The target is a UBC core domain-containing protein from Chloroflexota, and the binder is a two-helix minibinder of 90 residues.

Target sequence: MPPWWGTRSNVSKRLRLEYEAMRAAFGSTFRLQVPDDPREPLFWVGEVTLNLVNVKWKKYRPEHALKILYPDDYPNRPAEAYVLQPKIYSEKHQYEDGQLCLFNPKDGERYGWNPSGSTAVTVCAWAVQWLYAYYTWRDTGGWPGIEERVDPNTPLPPRRRPASDE

Starting binder sequence: MSLSEKAKFRKDFMEEILEHAEKFFKSALKKELKSFRKSKKKKRDDDDDEEEIEEEVKEFKKELEESINEQILNIASILLKQFFSILGNQ

Predicted complex (target, then binder):
């Protein structure tokens, strides 16, 4: 079975779309990594820069290398984001392998993966927002968009599910 | 898809994303302001300078709102470029 992206000599229509979208959004900042072994996943590596102001009133522009990895059943599932350098860690908002948790289906919120309208660019945009959340958490102890814990020994509760989407 | 249908789809798509981003960044703003104000009150072993603290908070808020607006525009720009790329290749 060929991968969703085709072969080196005959890339799929979807990969051409992905490539053009990433070029349009990021220019040459992200580089596509095509595996020698087609059973290995296809991924992007690139850099993003944030523009932050911390509690000490200090402008700060951290840069991070990102990896955006395509799953085998792409685009049925979203691409996966990883922060390569500098390393960061958030126990509650990353999986154990380092993948960023860019949405939480337990909250019942729909965030943005539409197989026909979303690409690796979508994942990069949400990874930038995730990194902003990470730095806010580092600076304040609280993750944006989630209520602070009332008891530090109690896990954060899941957000209530919206009643309108059964 | 007609040009009118593409324009409506773009509008709906961008509104959903911007609404989500605004909610997220309003939460971040509140947390940063709370932390900043708390830090300034902790240094109140001098005479009570509540007016100076509030002026510092106001200046910090202005800088933070500027930074947040830049992030919102950056995210919107990235996603808009993707949207046009998808439509231009369909």

Every structure and every binding outcome below is a computed prediction, and no experiment stands behind any of them.

**Variant 1: A28G**

The edit A28G, on the binder's first helix, left predicted binding about the same, so the working design stayed as it was. Alanine had rested against Y132 and P144 of the target. Glycine, with no side chain, only grazed those two and T136. The lost methyl group is small, which may be why so little changed.

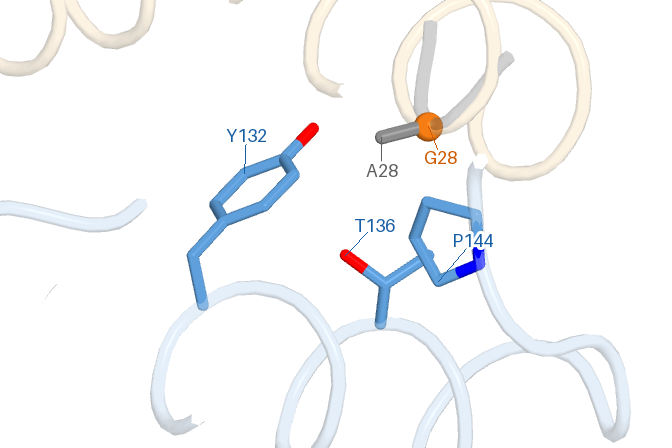
A28G in close-up, with the old side chain in gray, the new one in orange and target residues Y132, T136 and P144 in blue. Only one of the repeated predictions is pictured each time, with dashes for its possible hydrogen bonds; a bond that most other predictions lack is treated as absent in the text.

**Variant 2: Q82V**

With Q82V, on the second helix, predicted binding was far weaker, and the edit was dropped. The glutamine side chain had hydrogen-bonded to the target's T119 and T122 and to the backbone of G117, T119 and T122. Valine made none of these bonds and lay against A21, A25 and V121 instead. Valine cannot hydrogen-bond through its side chain, so polar groups on the target probably lost their partner.

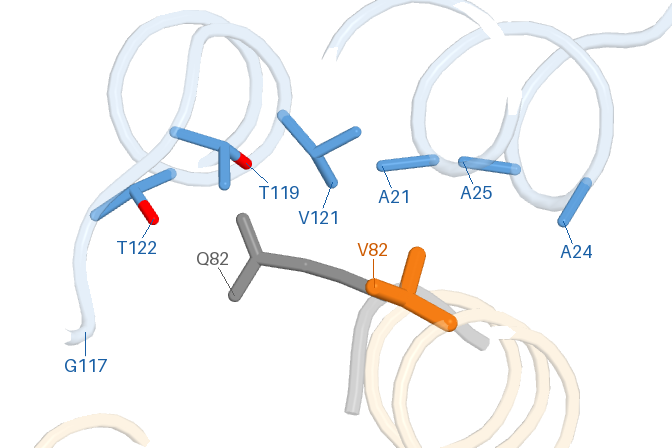
Q82V in close-up, with target residues A21, A24, A25, G117, T119, V121 and T122.

**Variant 3: S85H**

S85H, one helical turn from the binder's Q82, is predicted to bind worse than the working design, which therefore kept its serine. That serine had sat against A21 on a target helix. Histidine contacted the neighboring E20 instead and lost A21. The likeliest reason is size: histidine is much bulkier than serine, and the space beside A21 may be tight.

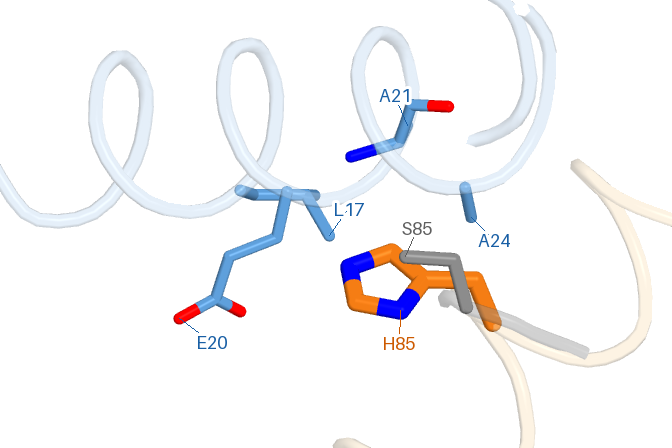
S85H in close-up, with target residues L17, E20, A21 and A24.

**Variant 4: S27W**

Predicted binding was far weaker with S27W, on the first helix, and the edit went no further. The serine had touched P144 and hydrogen-bonded to the backbone of G145, both in a target loop. Tryptophan still lay against P144 and G145, but the hydrogen bond was gone. A small polar side chain seems to suit this spot better than a large aromatic one, even though the large one kept its contacts.

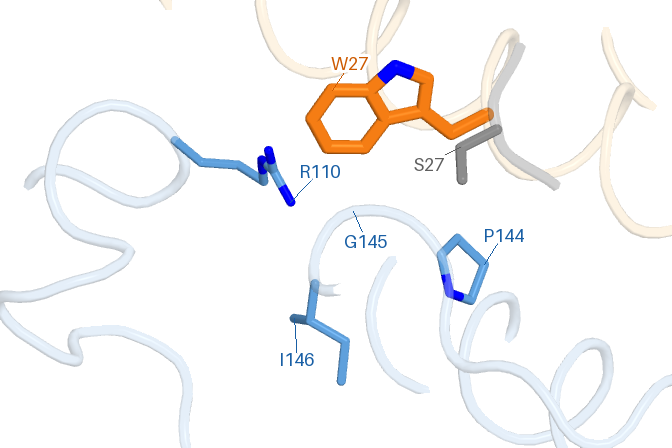
S27W in close-up, with target residues R110, P144, G145 and I146.

**Variant 5: Q82D**

Q82D returned to the glutamine on the second helix and is also predicted to bind worse, so Q82 remained. Aspartate lost every hydrogen bond that glutamine had made to G117, T119 and T122, and touched only V121. The binder's R10 gained a bond to the backbone of G117, evidently not enough to compensate. Aspartate is polar but shorter than glutamine and charged, so polarity alone does not appear to meet the need here.

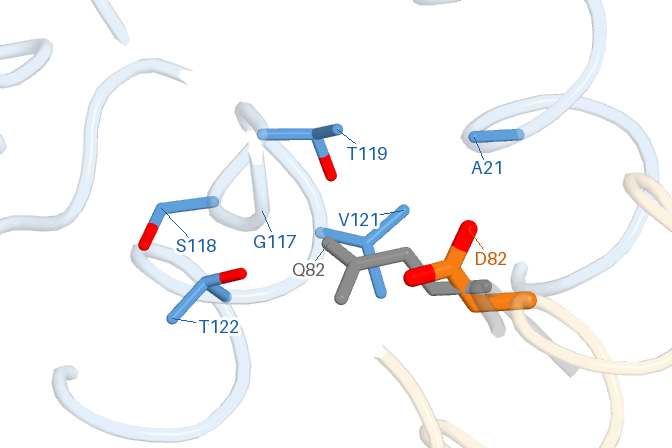
Q82D in close-up, with target residues A21, G117, S118, T119, V121 and T122.

**Variant 6: E59W**

The edit E59W, on the second helix, made predicted binding weaker and was not kept. Glutamate had packed against W57 on a target strand, and tryptophan did the same. Elsewhere the binder even gained contacts, including a hydrogen bond from Q71 to the backbone of the target's N51. The contacts therefore do not explain the loss.

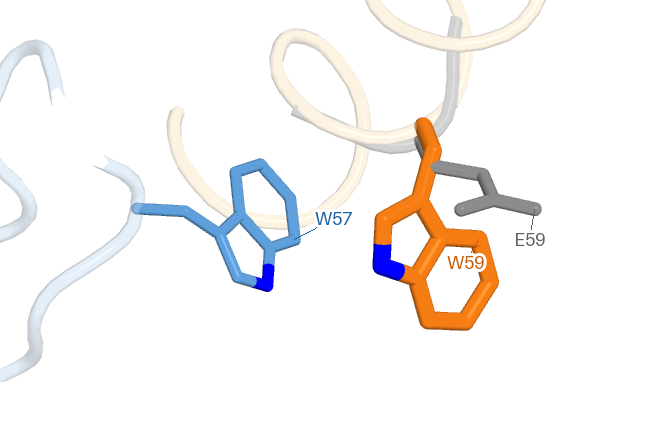
E59W in close-up, with target residue W57.

**Variant 7: F24D**

F24D, on the first helix, is predicted to bind far worse, and the working design kept its phenylalanine. That ring had packed against four target residues: Q129, Y132, A133 and P144. Aspartate reached only the edge of P144 and G145. A small, charged side chain is a poor substitute for an aromatic ring in a largely nonpolar contact, which probably accounts for much of the drop.

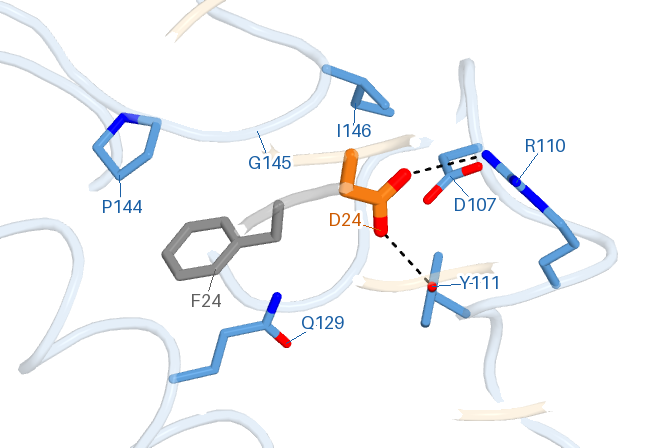
F24D in close-up, with target residues D107, R110, Y111, Q129, P144, G145 and I146.

**Variant 8: E70N**

For E70N, on the second helix, predicted binding was about the same, and the glutamate was retained. It had hydrogen-bonded to N51 in a target loop. Asparagine, one carbon shorter, held no lasting contact with the target. Since losing the bond cost nothing visible, it probably contributes little.

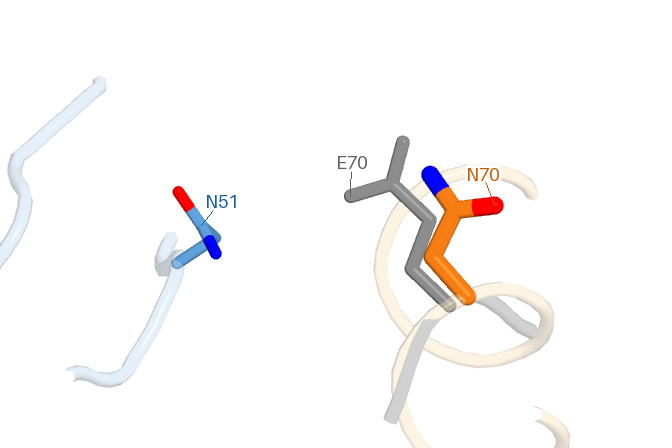
E70N in close-up, with target residue N51.

**Variant 9: F36I**

Changing the first helix by F36I weakened predicted binding, so F36 stayed. The phenylalanine had packed against the target's V55. Isoleucine came only within glancing distance of V55 and W57. Both side chains are hydrophobic, so the loss more likely reflects the smaller size and missing ring of isoleucine than any change in polarity.

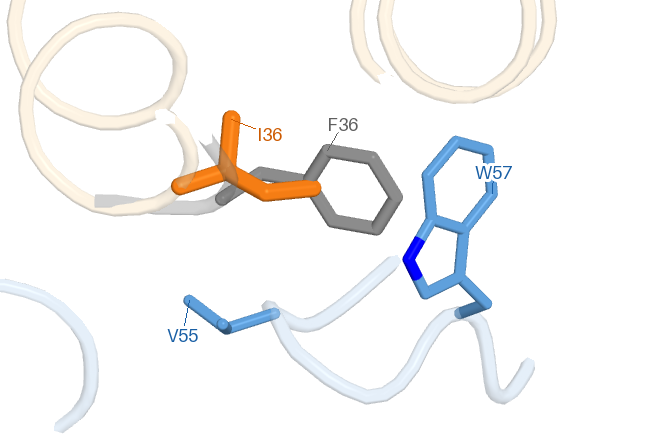
F36I in close-up, with target residues V55 and W57.

**Variant 10: F25W**

F25W, next to F24 on the first helix, gave predicted binding about equal to that of the working design, which was left unchanged. Phenylalanine had packed on the target's Y132, and tryptophan packed there too. One aromatic side chain replaced another against the same partner, which fits the flat result.

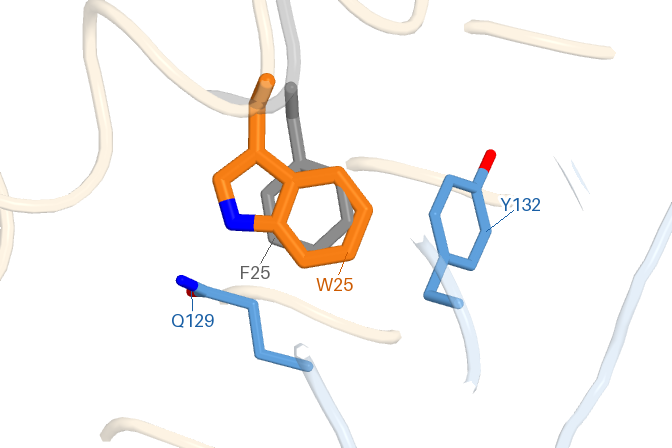
F25W in close-up, with target residues Q129 and Y132.

**Variant 11: K31L**

With K31L, on the first helix, the binder is predicted to bind better, and the edit was carried forward. Lysine had lain along T140, G142, W143 and P144 of the target. Leucine kept all of these but W143 and added T136. Leucine has no charge to keep in contact with water, so it is probably the more comfortable of the two when packed against the target. Small gains also appeared at the binder's E16 and E70, and their share is unknown.

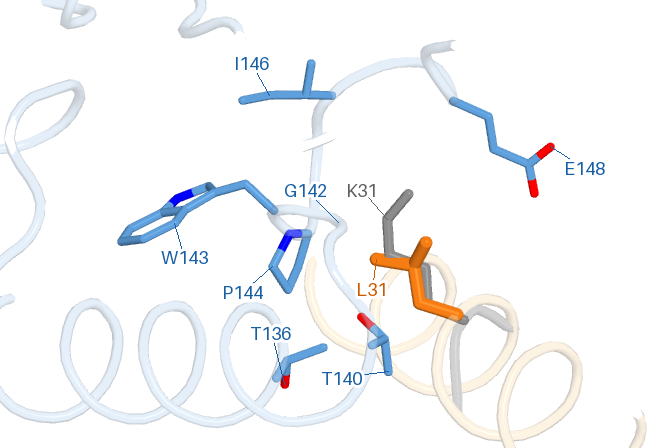
K31L in close-up, with target residues T136, T140, G142, W143, P144, I146 and E148.

**Variant 12: E56K**

Made on the working design that now carried L31, E56K left predicted binding about the same and was not adopted. Position 56, on the second helix, lies at the fringe of the interface: glutamate only brushed the target's W57, and so did lysine. With so little contact, even a reversal of charge seems to matter little.

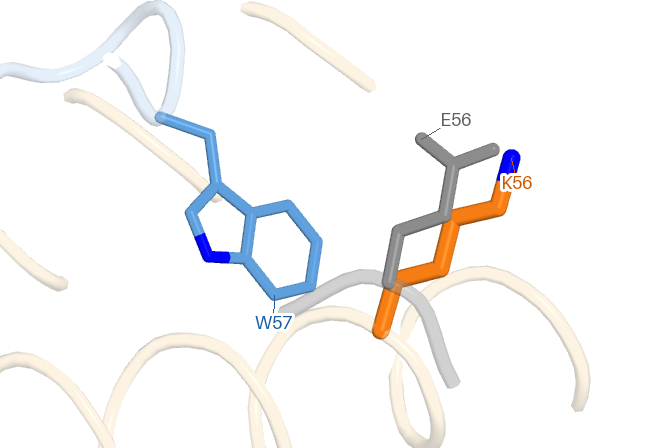
E56K in close-up, with target residue W57.

**Variant 13: F60Y**

F60Y, on the second helix, brought no clear change in predicted binding, and phenylalanine was kept. It had packed on V53, N54, V55 and W57 of the target. Tyrosine held all four and added hydrogen bonds to the backbone of N54 and V55. Why these extra bonds brought no predicted gain is not evident from the contacts.

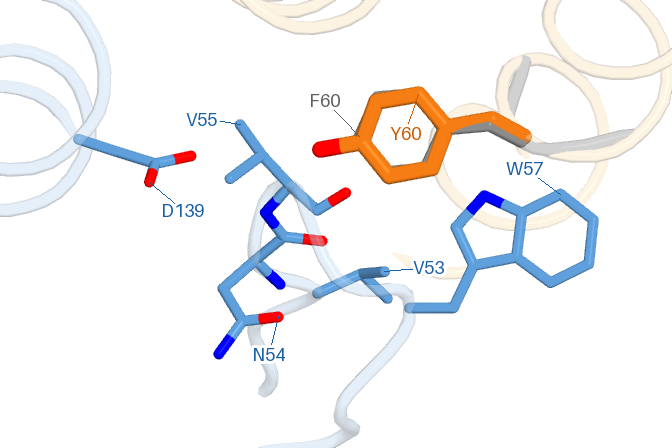
F60Y in close-up, with target residues V53, N54, V55, W57 and D139.

**Variant 14: E16I**

Predicted binding held level with E16I, on the first helix, and the working design kept its glutamate. E16 had packed on R110 and Y111 in a target loop, formed a salt bridge with R110, and hydrogen-bonded to Y111 through its own backbone. Isoleucine kept the packing but neither bond. Its hydrophobic contact may have offset the lost charge pairing.

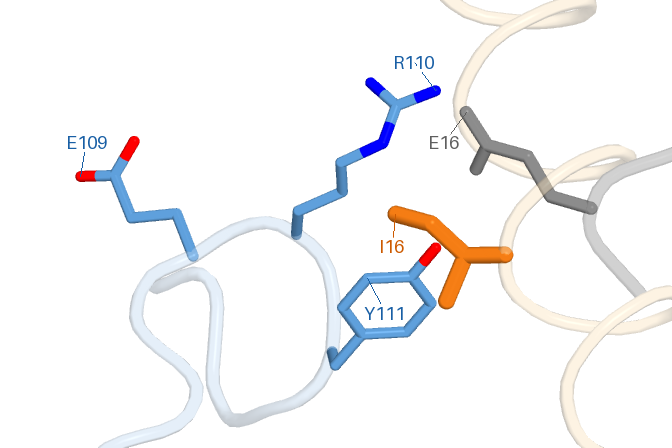
E16I in close-up, with target residues E109, R110 and Y111.

**Variant 15: F13Y**

F13Y, near the start of the first helix, is predicted to bind better, and it joined K31L in the working design. Phenylalanine had made no lasting contact with the target. Tyrosine packed on N114 and G117 and hydrogen-bonded to S118 and to the backbone of G112 and N114. The hydroxyl that phenylalanine lacks probably matters here. Nearby, the binder's F9 and R10 gained contacts with N114 and S116, while E16 lost its bonds to R110 and Y111, so the improvement may not belong to the tyrosine's contacts alone.

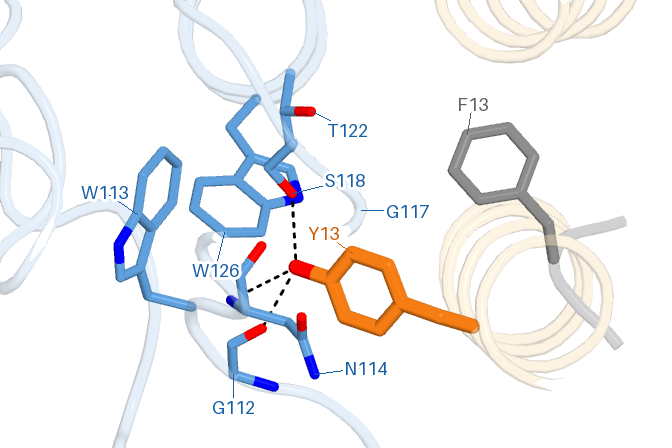
F13Y in close-up, with the old binder laid onto the new pose and target residues G112, W113, N114, G117, S118, T122 and W126.

**Variant 16: S85V**

S85V, on the second helix of the updated working design, gave about the same predicted binding, so serine stayed. Serine had packed on A21 of the target, and valine packed on both A21 and E20. Valine is only moderately larger than serine, which may be why it was tolerated, though its added contact brought no predicted benefit.

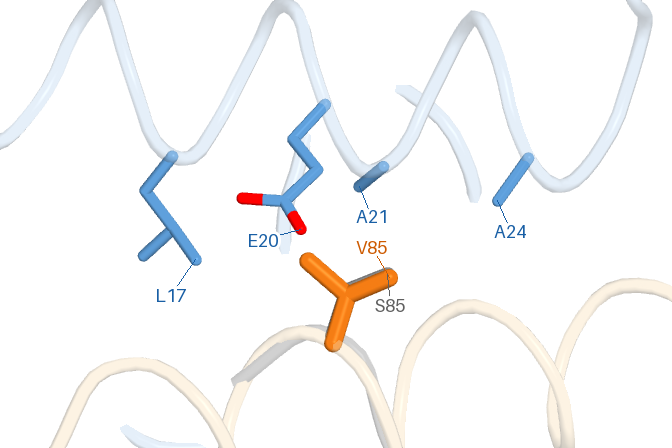
S85V in close-up, with target residues L17, E20, A21 and A24.

**The best design**

The overall best is the working design carrying K31L/F13Y, predicted to bind far better than the starting binder.

Final binder sequence: MSLSEKAKFRKDYMEEILEHAEKFFKSALKLELKSFRKSKKKKRDDDDDEEEIEEEVKEFKKELEESINEQILNIASILLKQFFSILGNQ

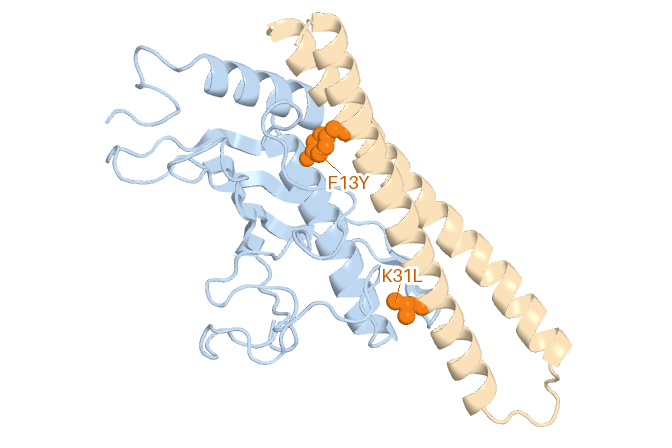
The whole final complex, with the target in pale blue, the binder in pale orange and the side chains that differ from the start as orange spheres.

**What this target wants from a binder**

On the first helix, the predictions favor an aromatic side chain at 24, against the target's Y132 and P144, and disfavor an acid there. Position 25 accepts either phenylalanine or tryptophan. Position 36 favors phenylalanine over isoleucine beside V55. Leucine is preferred to lysine at 31, where the side chain lies along T140 and P144. At 27, serine is favored and tryptophan is best avoided.

Tyrosine is favored at 13, facing the loop from G112 to S118, although neighboring contacts shifted with it.

On the second helix, 82 is the most demanding position tested. It favors glutamine, whose side chain bonds to G117, T119 and T122; neither valine nor aspartate replaced it. At 85, serine and valine are predicted to serve equally well, while histidine is disfavored. Position 60 takes phenylalanine or tyrosine, and 59 favors glutamate over tryptophan for reasons the contacts leave open.

Positions 16, 28, 56 and 70 tolerated the single edits tried there, so they look more forgiving. The broader lesson is that contact alone is a weak guide: the predictions favor side chains whose size and polarity match the surface they meet.